# Fitting a nanobody to a MafI family immunity protein

The surface this nanobody covers on its target, a MafI family immunity protein from Burkholderiales, is mostly helical, with a few loop residues. It mixes acidic and basic side chains with aromatic and aliphatic ones. Every structure and binding effect here is computed rather than measured.

Target: MIGVAMRYEYIAEILNKIFLELKEQRDIYEKYPNGILDFDVQMRNLDEYINSADEFGVAYEIIVVLLEKYSFKISGGNAVGLLEIGLVFGFKTSRDVDAQYSRR

Starting nanobody: QVQLVESGGGLVQAGGSLRLSCGASGTSSRIIYMGWYRQASGKQRELVASIDSYRITKYADSVKGRFTISRDNAKNTVYLQMNSLKPEDTAVYYCKALELIDIVVLQYWGQGTQVTVSS

This is the structural model for those sequences.
Amino acid sequence: MIGVAMRYEYIAEILNKIFLELKEQRDIYEKYPNGILDFDVQMRNLDEYINSADEFGVAYEIIVVLLEKYSFKISGGNAVGLLEIGLVFGFKTSRDVDAQYSRR
Amino acid sequence: QVQLVESGGGLVQAGGSLRLSCGASGTSSRIIYMGWYRQASGKQRELVASIDSYRITKYADSVKGRFTISRDNAKNTVYLQMNSLKPEDTAVYYCKALELIDIVVLQYWGQGTQVTVSS
């Protein structure tokens, strides 16, 4: 309980720093055709997942797709923060090799 | 379209146990969140327990230590083991799922299953 509460505050802080960077990338987002949400709607949804609903896993999944498929960029420091969030989640995924590699 | 079907509700005496199940069908297999909510008569729907695709769980304070959520990703099924049931646990229990298609999150609800705990 207590350890989980401390981790939530830390996770929210990192996700909000990333979110602030993504909010500045409207031009990247709007290059993609119909079939994705309006930028303002997507940013409001992401804000809600991080700050109102505490659905950090959902926010994380959206952020990963934005970075991998939609060419969004984040700073190196925030990229390290994103990797730390993945470790805190304790992931045993098909991507364990990538996570281990980036930690050297 | 995802459809959620709950089962396992019913009438039980205080101190008893029930196990709820919720299966998701019609999915593209990217169900990134499943959870149980409940709504007692005259009250707002509230989170009981949730589990995401990373198996990170959340519980309402009122059920911690008594309820356990678990997930079978291969079957897109979530379970709620409810032990040491109390009359205040009486409610309609709803399954919720979030599906991620690209960057769009779609929300689905089941129709609910009644849990009644007699004193």
């Amino acid at each position: 309980m207590i350890g989980v509460a401390m981790r939530y505050e830390y996770i929210a802080e990192i996700l909000n720093k990333i979110f602030l960077e993504l909010k500045e990338q409207r031009d990247i987002y709007e290059k993609y055709p119909n079939g994705i949400l309006d930028f303002d709607v997507q940013m409001r949804n992401l804000d809600e997942y991080i700050n109102s609903a505490d659905e950090f896993g959902v926010a994380y999944e959206i952020i990963v797709v934005l970075l991998e498929k939609y060419s969004f960029k984040i700073s190196g420091g925030n990229a390290v923060g994103l990797l730390e969030i993945g470790l805190v989640f304790g992931f045993k995924t098909s991507r364990d090799v990538d996570a281990q590699y980036s930690r050297r | 379209q995802v459809q959620l079907v709950e089962s396992g509700g019913g009438l039980v005496q205080a101190g008893g146990s029930l196990r709820l199940s919720c299966g998701a069908s019609g999915t593209s297999s990217r169900i990134i969140y499943m959870g149980w909510y409940r709504q007692a008569s005259g009250k707002q729907r509230e989170l009981v327990a949730s589990i995401d695709s990373y198996r990170i769980t959340k519980y309402a304070d009122s059920v911690k230590g008594r309820f356990t959520i678990s997930r079978d990703n291969a079957k897109n099924t979530v379970y709620l083991q409810m032990n040491s049931l109390k009359p205040e646990d009486t409610a309609v229990y709803y399954c919720k799922a979030l599906e991620l298609i690209d960057i769009v999150v779609l929300q689905y609800w089941g129709q609910g299953t009644q849990v009644t705990v007699s004193s």

Numbering is sequential along each chain, not by an antibody scheme. Mutated residues belong to the binder, and their contact partners to the target. Each design is built on and compared with the baseline, the best design so far.

## Design 1: Y54H, I56D, L98I

Problem: In CDR2, Y54 lies against target G57, Y60, E61 and F89, hydrogen-bonding to E61, while I56 meets F89. L98 in CDR3 grazes V58. Does this design at least match the baseline?

Solution: No, it is predicted to fall short, with no reliable pose. A smaller ring and a carboxylate may suit the greasy surface around F89 poorly.

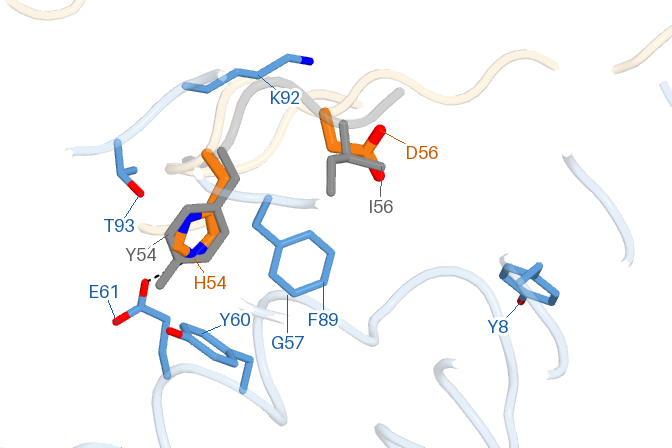
Y54H and I56D near target Y60, E61 and F89, with old side chains gray, new ones orange and target residues blue. Each close-up shows one of several predicted models, with close polar atoms joined by dashes; only those that persist from model to model count as bonds in the text.

## Design 2: R30H, L98V, I103M

Problem: R30 in CDR1 forms a salt bridge with target E61, and L98 brushes V58. I103 in CDR3 nestles among Y29, V65, L66 and Y70, its backbone bonded to Q42. Would this design outcompete the baseline?

Solution: No, it would plausibly lose badly. No dependable pose emerges, though flexible methionine may fit less snugly than branched isoleucine.

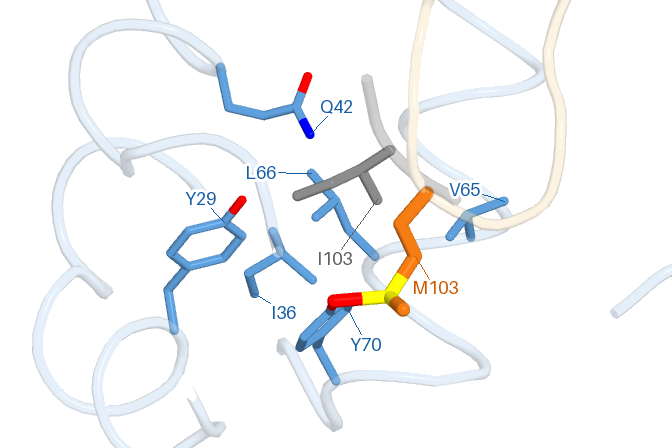
I103M among target Y29, V65, L66 and Y70.

## Design 3: I32R, K58N, I103F, V105F

Problem: I32 touches target V58. K58 pairs with E55 and bonds to the A53 and D54 backbone. I103 sits by V65 and L66, and V105 against Y49 and I62. Does binding go down?

Solution: Yes, predicted binding drops sharply, and the pose is unresolved. Two phenyl rings may crowd CDR3, and asparagine cannot keep the salt bridge.

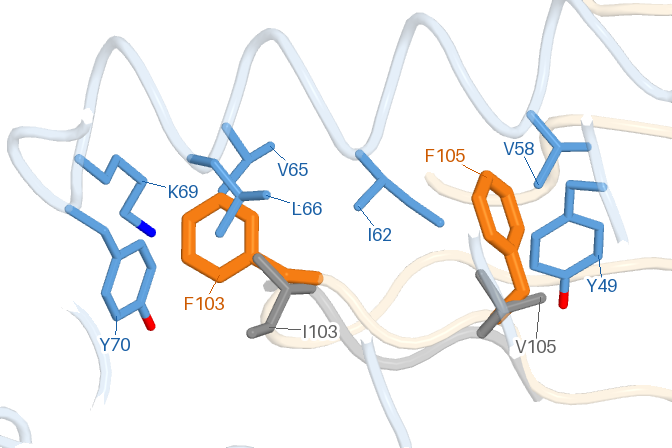
I103F and V105F, laid onto the earlier pose, near target Y49, I62 and Y70.

## Design 4: S53L, I56M, T57I, I103V

Problem: S53 skims target E61, I56 meets F89, T57 skims Y8, and I103 contacts Y29, Q42, V65, L66 and Y70. Would these mutations improve the binder?

Solution: Probably yes; it is predicted to bind better and becomes the baseline. L53 rests on E61, and M56 spans Y8, F56 and F89. I57 still only skims Y8, and V103 gives up just Y29. Broader nonpolar contact from CDR2 may explain the gain, though no mutation is isolated.

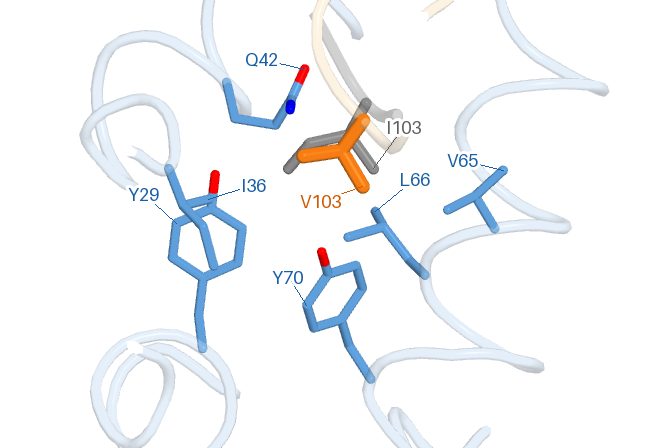
I103V near target Y29, Q42, V65, L66 and Y70.

## Design 5: R30W, D52L, R55K, D102Y

Problem: R30 pairs with target E61 and R55 with D96. D52 bonds to the G57 backbone, near the like-charged E55. D102 forms a salt bridge with K69 and a hydrogen bond with Y70. Predict the effect on complex formation.

Solution: It is predicted to be strongly disfavoured, with no trustworthy pose. Losing the polar partners of G57 and K69 may contribute.

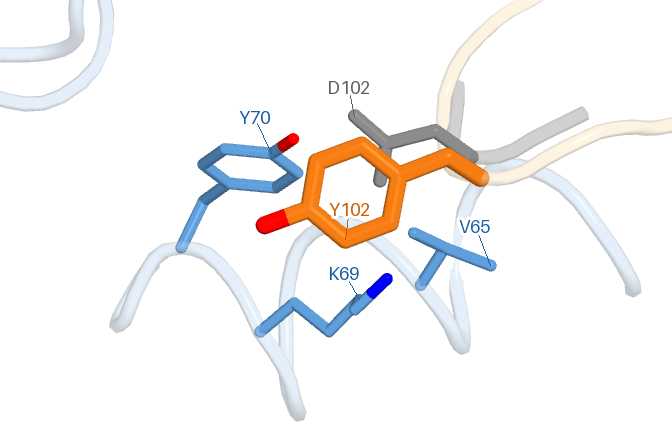
D102Y, laid onto the earlier pose, beside target K69 and Y70.

## Design 6: Y54L, L98W, D102W

Problem: Y54 covers target G57, Y60, E61 and F89, L98 grazes Y49 and V58, and D102 engages K69 and Y70. Is this design at least as good as the baseline?

Solution: No, it is predicted to fall far short, and its placement is uncertain. Leucine cannot hydrogen-bond to E61, nor can tryptophan balance the charge of K69.

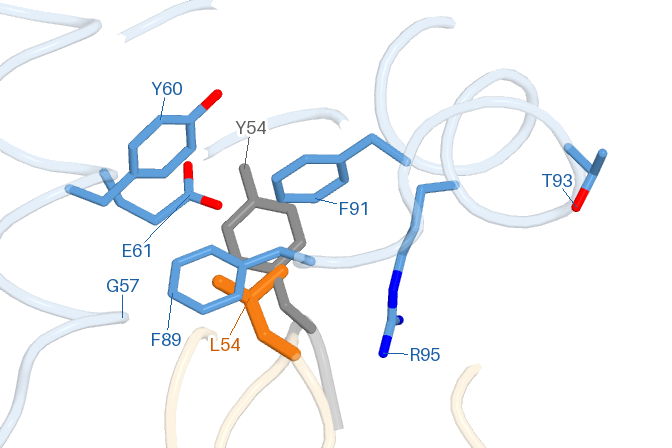
Y54L near target G57, Y60, E61 and F89.

## Design 7: I32P, M56L, V103T

Problem: I32 touches target V58, and M56 spans Y8, F56 and F89. V103 meets V65, L66 and Y70, its backbone bonded to Q42. Would this design outcompete the baseline?

Solution: No, it would plausibly lose. P32 and L56 keep the same partners, while T103 bonds to Q42 and gains I62 but leaves Y70. Binder K58 loses its salt bridge, and V105 loses I62. A hydroxyl in a nonpolar pocket may be part of the cost.

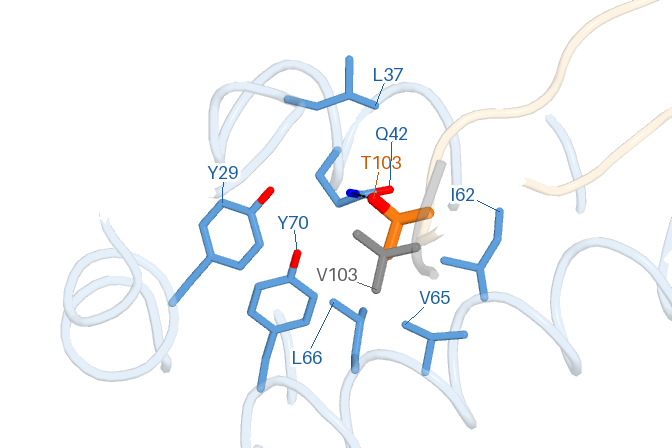
V103T among target Q42, I62, V65, L66 and Y70.

## Design 8: I32L, Y33S, R55G, L98F

Problem: I32 rests on target V58 and Y33 on E55. R55 pairs with D96, and L98 brushes Y49 and V58. Does binding weaken?

Solution: Yes, it is predicted to weaken. L32 adds E61, S33 hydrogen-bonds to E55 and F98 reaches Y49, but G55 holds nothing and binder L53 leaves E61. The lost salt bridge may outweigh the additions.

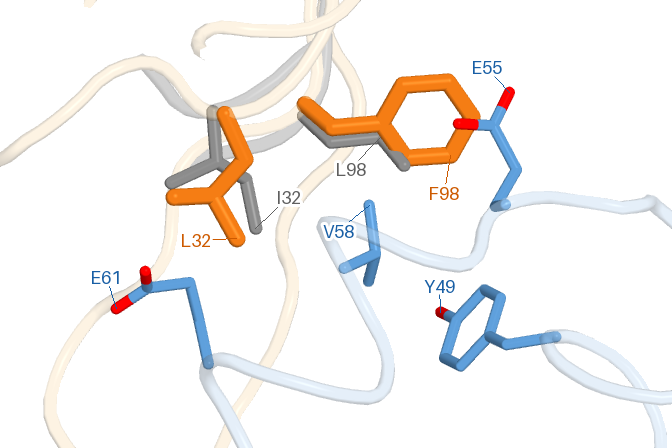
I32L and L98F near target Y49, V58 and E61.

## Design 9: I32L, L53I, L100I

Problem: I32 touches target V58, while L53 and L100 both lean on E61. Would these mutations make the binder better?

Solution: Probably not; predicted binding looks unchanged, so the baseline stays. L32 gains E61, whereas I53 only grazes T93, and I100 only E61 and I62. Small gains and losses may cancel.

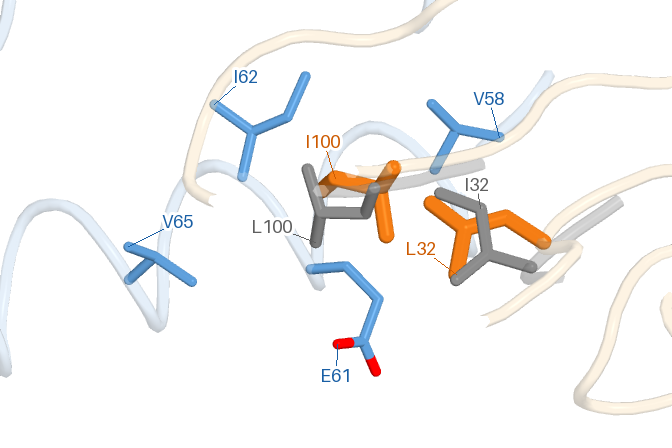
I32L and L100I near target V58, E61 and I62.

## Design 10: L100F, D102L, V103I

Problem: L100 leans on target E61, D102 engages K69 and Y70, and V103 contacts Q42, V65, L66 and Y70. What happens to complex formation?

Solution: It is predicted to be strongly disfavoured. F100 spreads over E61, I62 and V65, but L102 has no stable partner, and I103 trades V65 and L66 for Y29. The extra packing probably cannot replace the aspartate's bonds.

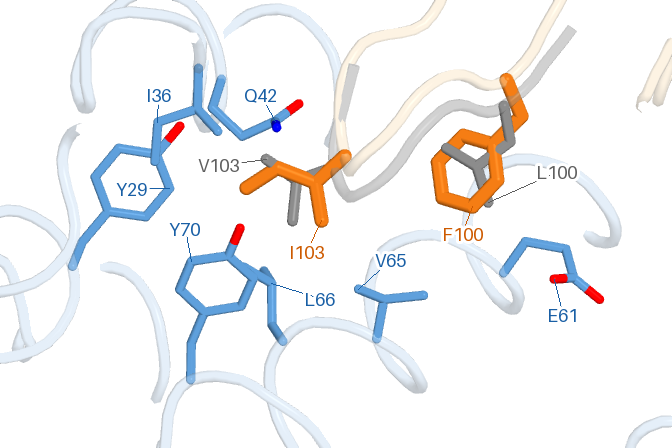
V103I and L100F near target Y29, E61, V65 and Y70.

## Design 11: R55Y, M56G, V105M

Problem: R55 pairs with target D96, M56 spans Y8, F56 and F89, and V105 meets Y49 and I62. Does this design hold its own against the baseline?

Solution: No, it is predicted to fall well short. Y55 merely brushes R95, G56 makes no lasting contact, and M105 keeps only I62. CDR2 gives up both a salt bridge and aromatic neighbours, a likely source of the drop.

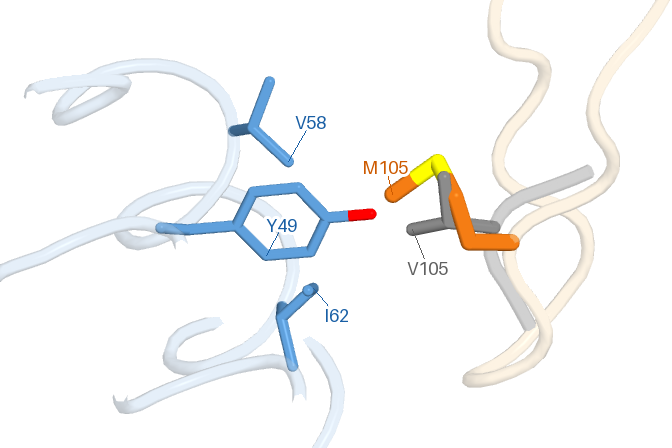
V105M near target Y49, V58 and I62.

## Design 12: Y33R, I57T, L98I, L100Y

Problem: Y33 rests on target E55 and L100 on E61. I57 skims Y8, and L98 skims Y49 and V58. Would this design beat the baseline for the target?

Solution: No, it would plausibly lose by a wide margin. Arginine might seem suited to E55, but no convincing pose forms, so contacts cannot explain the result.

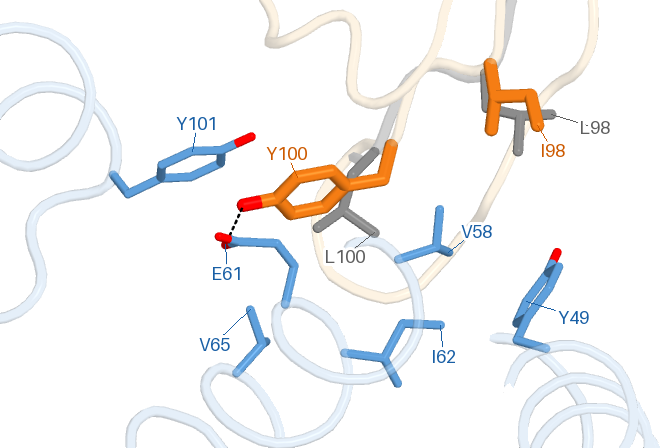
L100Y and L98I near target Y49, V58, E61 and I62.

## Design 13: Y33M, S50R, D52Q, D102Q

Problem: Y33 rests on target E55, which S50 grazes. D52 bonds to the G57 backbone, and D102 engages K69 and Y70. Does binding go down?

Solution: Yes, predicted binding falls steeply. R50 pairs with E55, and Q52 bonds to E55 and the nearby backbone. However, binder K58 switches from E55 to D54, and M33 and Q102 make only glancing contact. The new bonds apparently cannot offset these losses, including the K69 salt bridge.

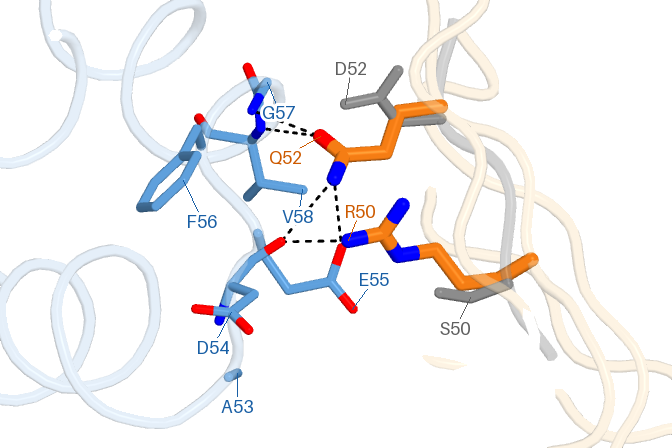
D52Q and S50R beside target D54, E55, G57 and V58.

## Design 14: D52S, L53N, L100M, V105Y

Problem: D52 bonds to the backbone of target G57, L53 and L100 lean on E61, and V105 meets Y49 and I62. Would these mutations help?

Solution: Probably not; predicted binding looks far worse, with no settled pose. Tyrosine may be too bulky at 105, although any of the four could be responsible.

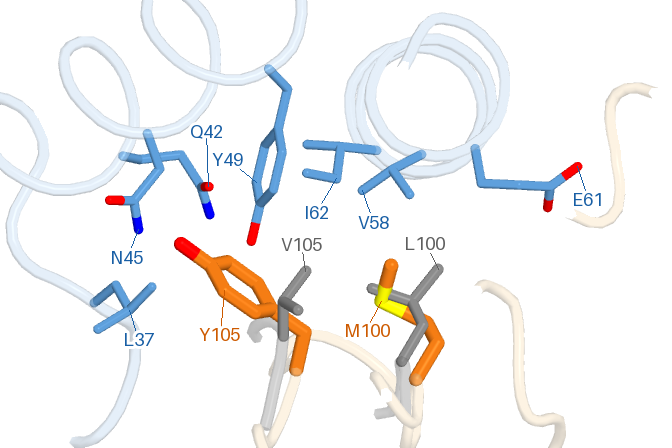
V105Y and L100M, laid onto the earlier pose, near target Y49, E61 and I62.

## Design 15: Y54F, K58M, L98V

Problem: Y54 hydrogen-bonds to target E61 amid G57, Y60 and F89. K58 bonds to E55 and the A53 backbone, and L98 grazes Y49 and V58. Predict the effect on complex formation.

Solution: It is predicted to be heavily disfavoured, and no pose is reliable. F54 and M58 roughly preserve shape but remove a hydroxyl and a charge, suggesting that one or both groups matter.

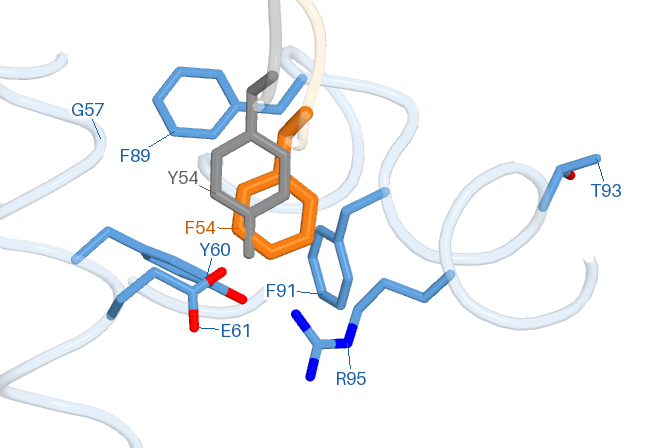
Y54F near target G57, Y60, E61 and F89.

## Design 16: R30F, I32V, I101V

Problem: R30 pairs with target E61, I32 touches V58, and I101 in CDR3 has no regular partner. Does this design at least match the baseline?

Solution: Yes, it is predicted to surpass it, and becomes the baseline. F30 lies against E61, V32 keeps V58, and V101 remains free. This salt bridge appears dispensable, but the contacts do not explain the gain or say which mutation supplies it.

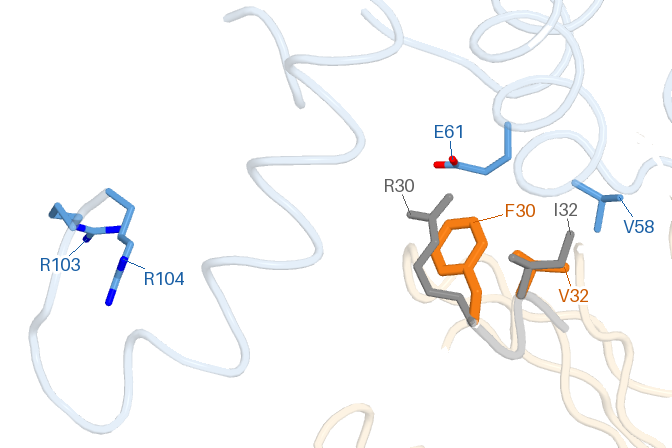
R30F and I32V near target V58, E61, R103 and R104.

## Design 17: F30I, Y33I, D52Y

Problem: F30 rests on target E61 and Y33 on E55, while D52 bonds to the G57 backbone. Would this design outcompete the baseline?

Solution: No, it would plausibly lose. The pose shifts, with I30 only grazing R104 and I33 moving to V58. Y52 covers G57, E61 and F89 and bonds to E61, while binder Y54 loses G57 and Y60. The new tyrosine seems to displace the existing one.

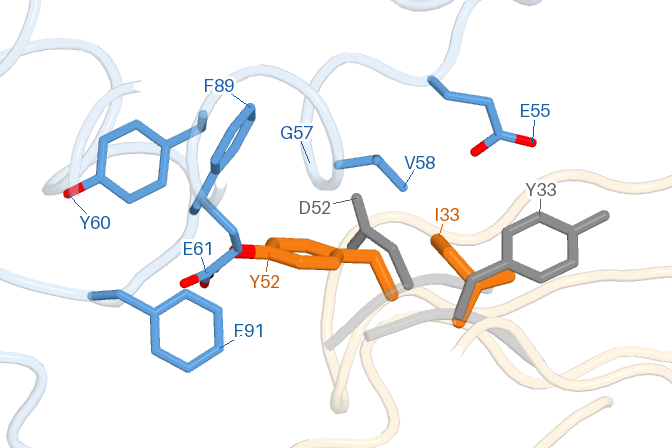
D52Y and Y33I near target E55, G57, V58, E61 and F89.

## The best design

Design 16 is best overall, carrying R30F, I32V, S53L, I56M, T57I, I101V and I103V. It is predicted to bind far better than the start, with moderate confidence in its interface.

Final nanobody: QVQLVESGGGLVQAGGSLRLSCGASGTSSFIVYMGWYRQASGKQRELVASIDLYRMIKYADSVKGRFTISRDNAKNTVYLQMNSLKPEDTAVYYCKALELVDVVVLQYWGQGTQVTVSS

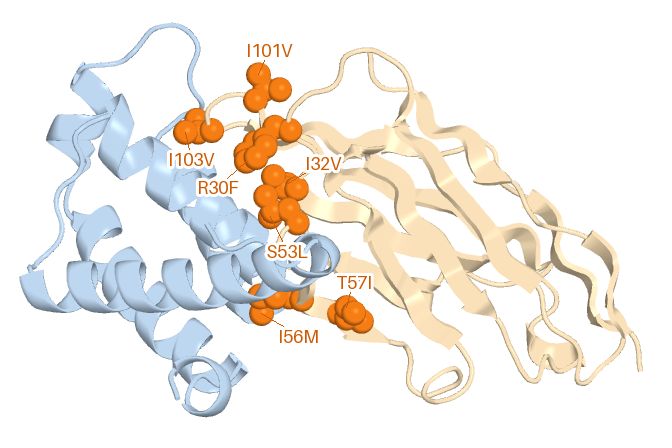
The final complex, with the target pale blue, the binder pale orange and side chains that differ from the start as orange spheres.

## What this target wants

Because mutations always come in groups, these preferences are inferences. The predictions favor keeping the binder's polar anchors: D102 for target K69 and Y70, Y54 for E61, K58 for E55, R55 for D96, and D52 for the G57 backbone. Every design replacing one is predicted to bind worse.

Around them, the predictions favor fitted nonpolar side chains. These are methionine at binder 56 against target Y8 and F89, valine at 103 among V65, L66 and Y70, and valine at 105 against Y49 and I62. Target E61 accepts packing from binder F30, L53 and L100, V58 suits a small aliphatic residue at 32, and E55 suits tyrosine at 33.

The predictions argue against aromatic bulk at binder 100, 102, 103 and 105, glycine at 55 or 56, and trading an established anchor for new contacts.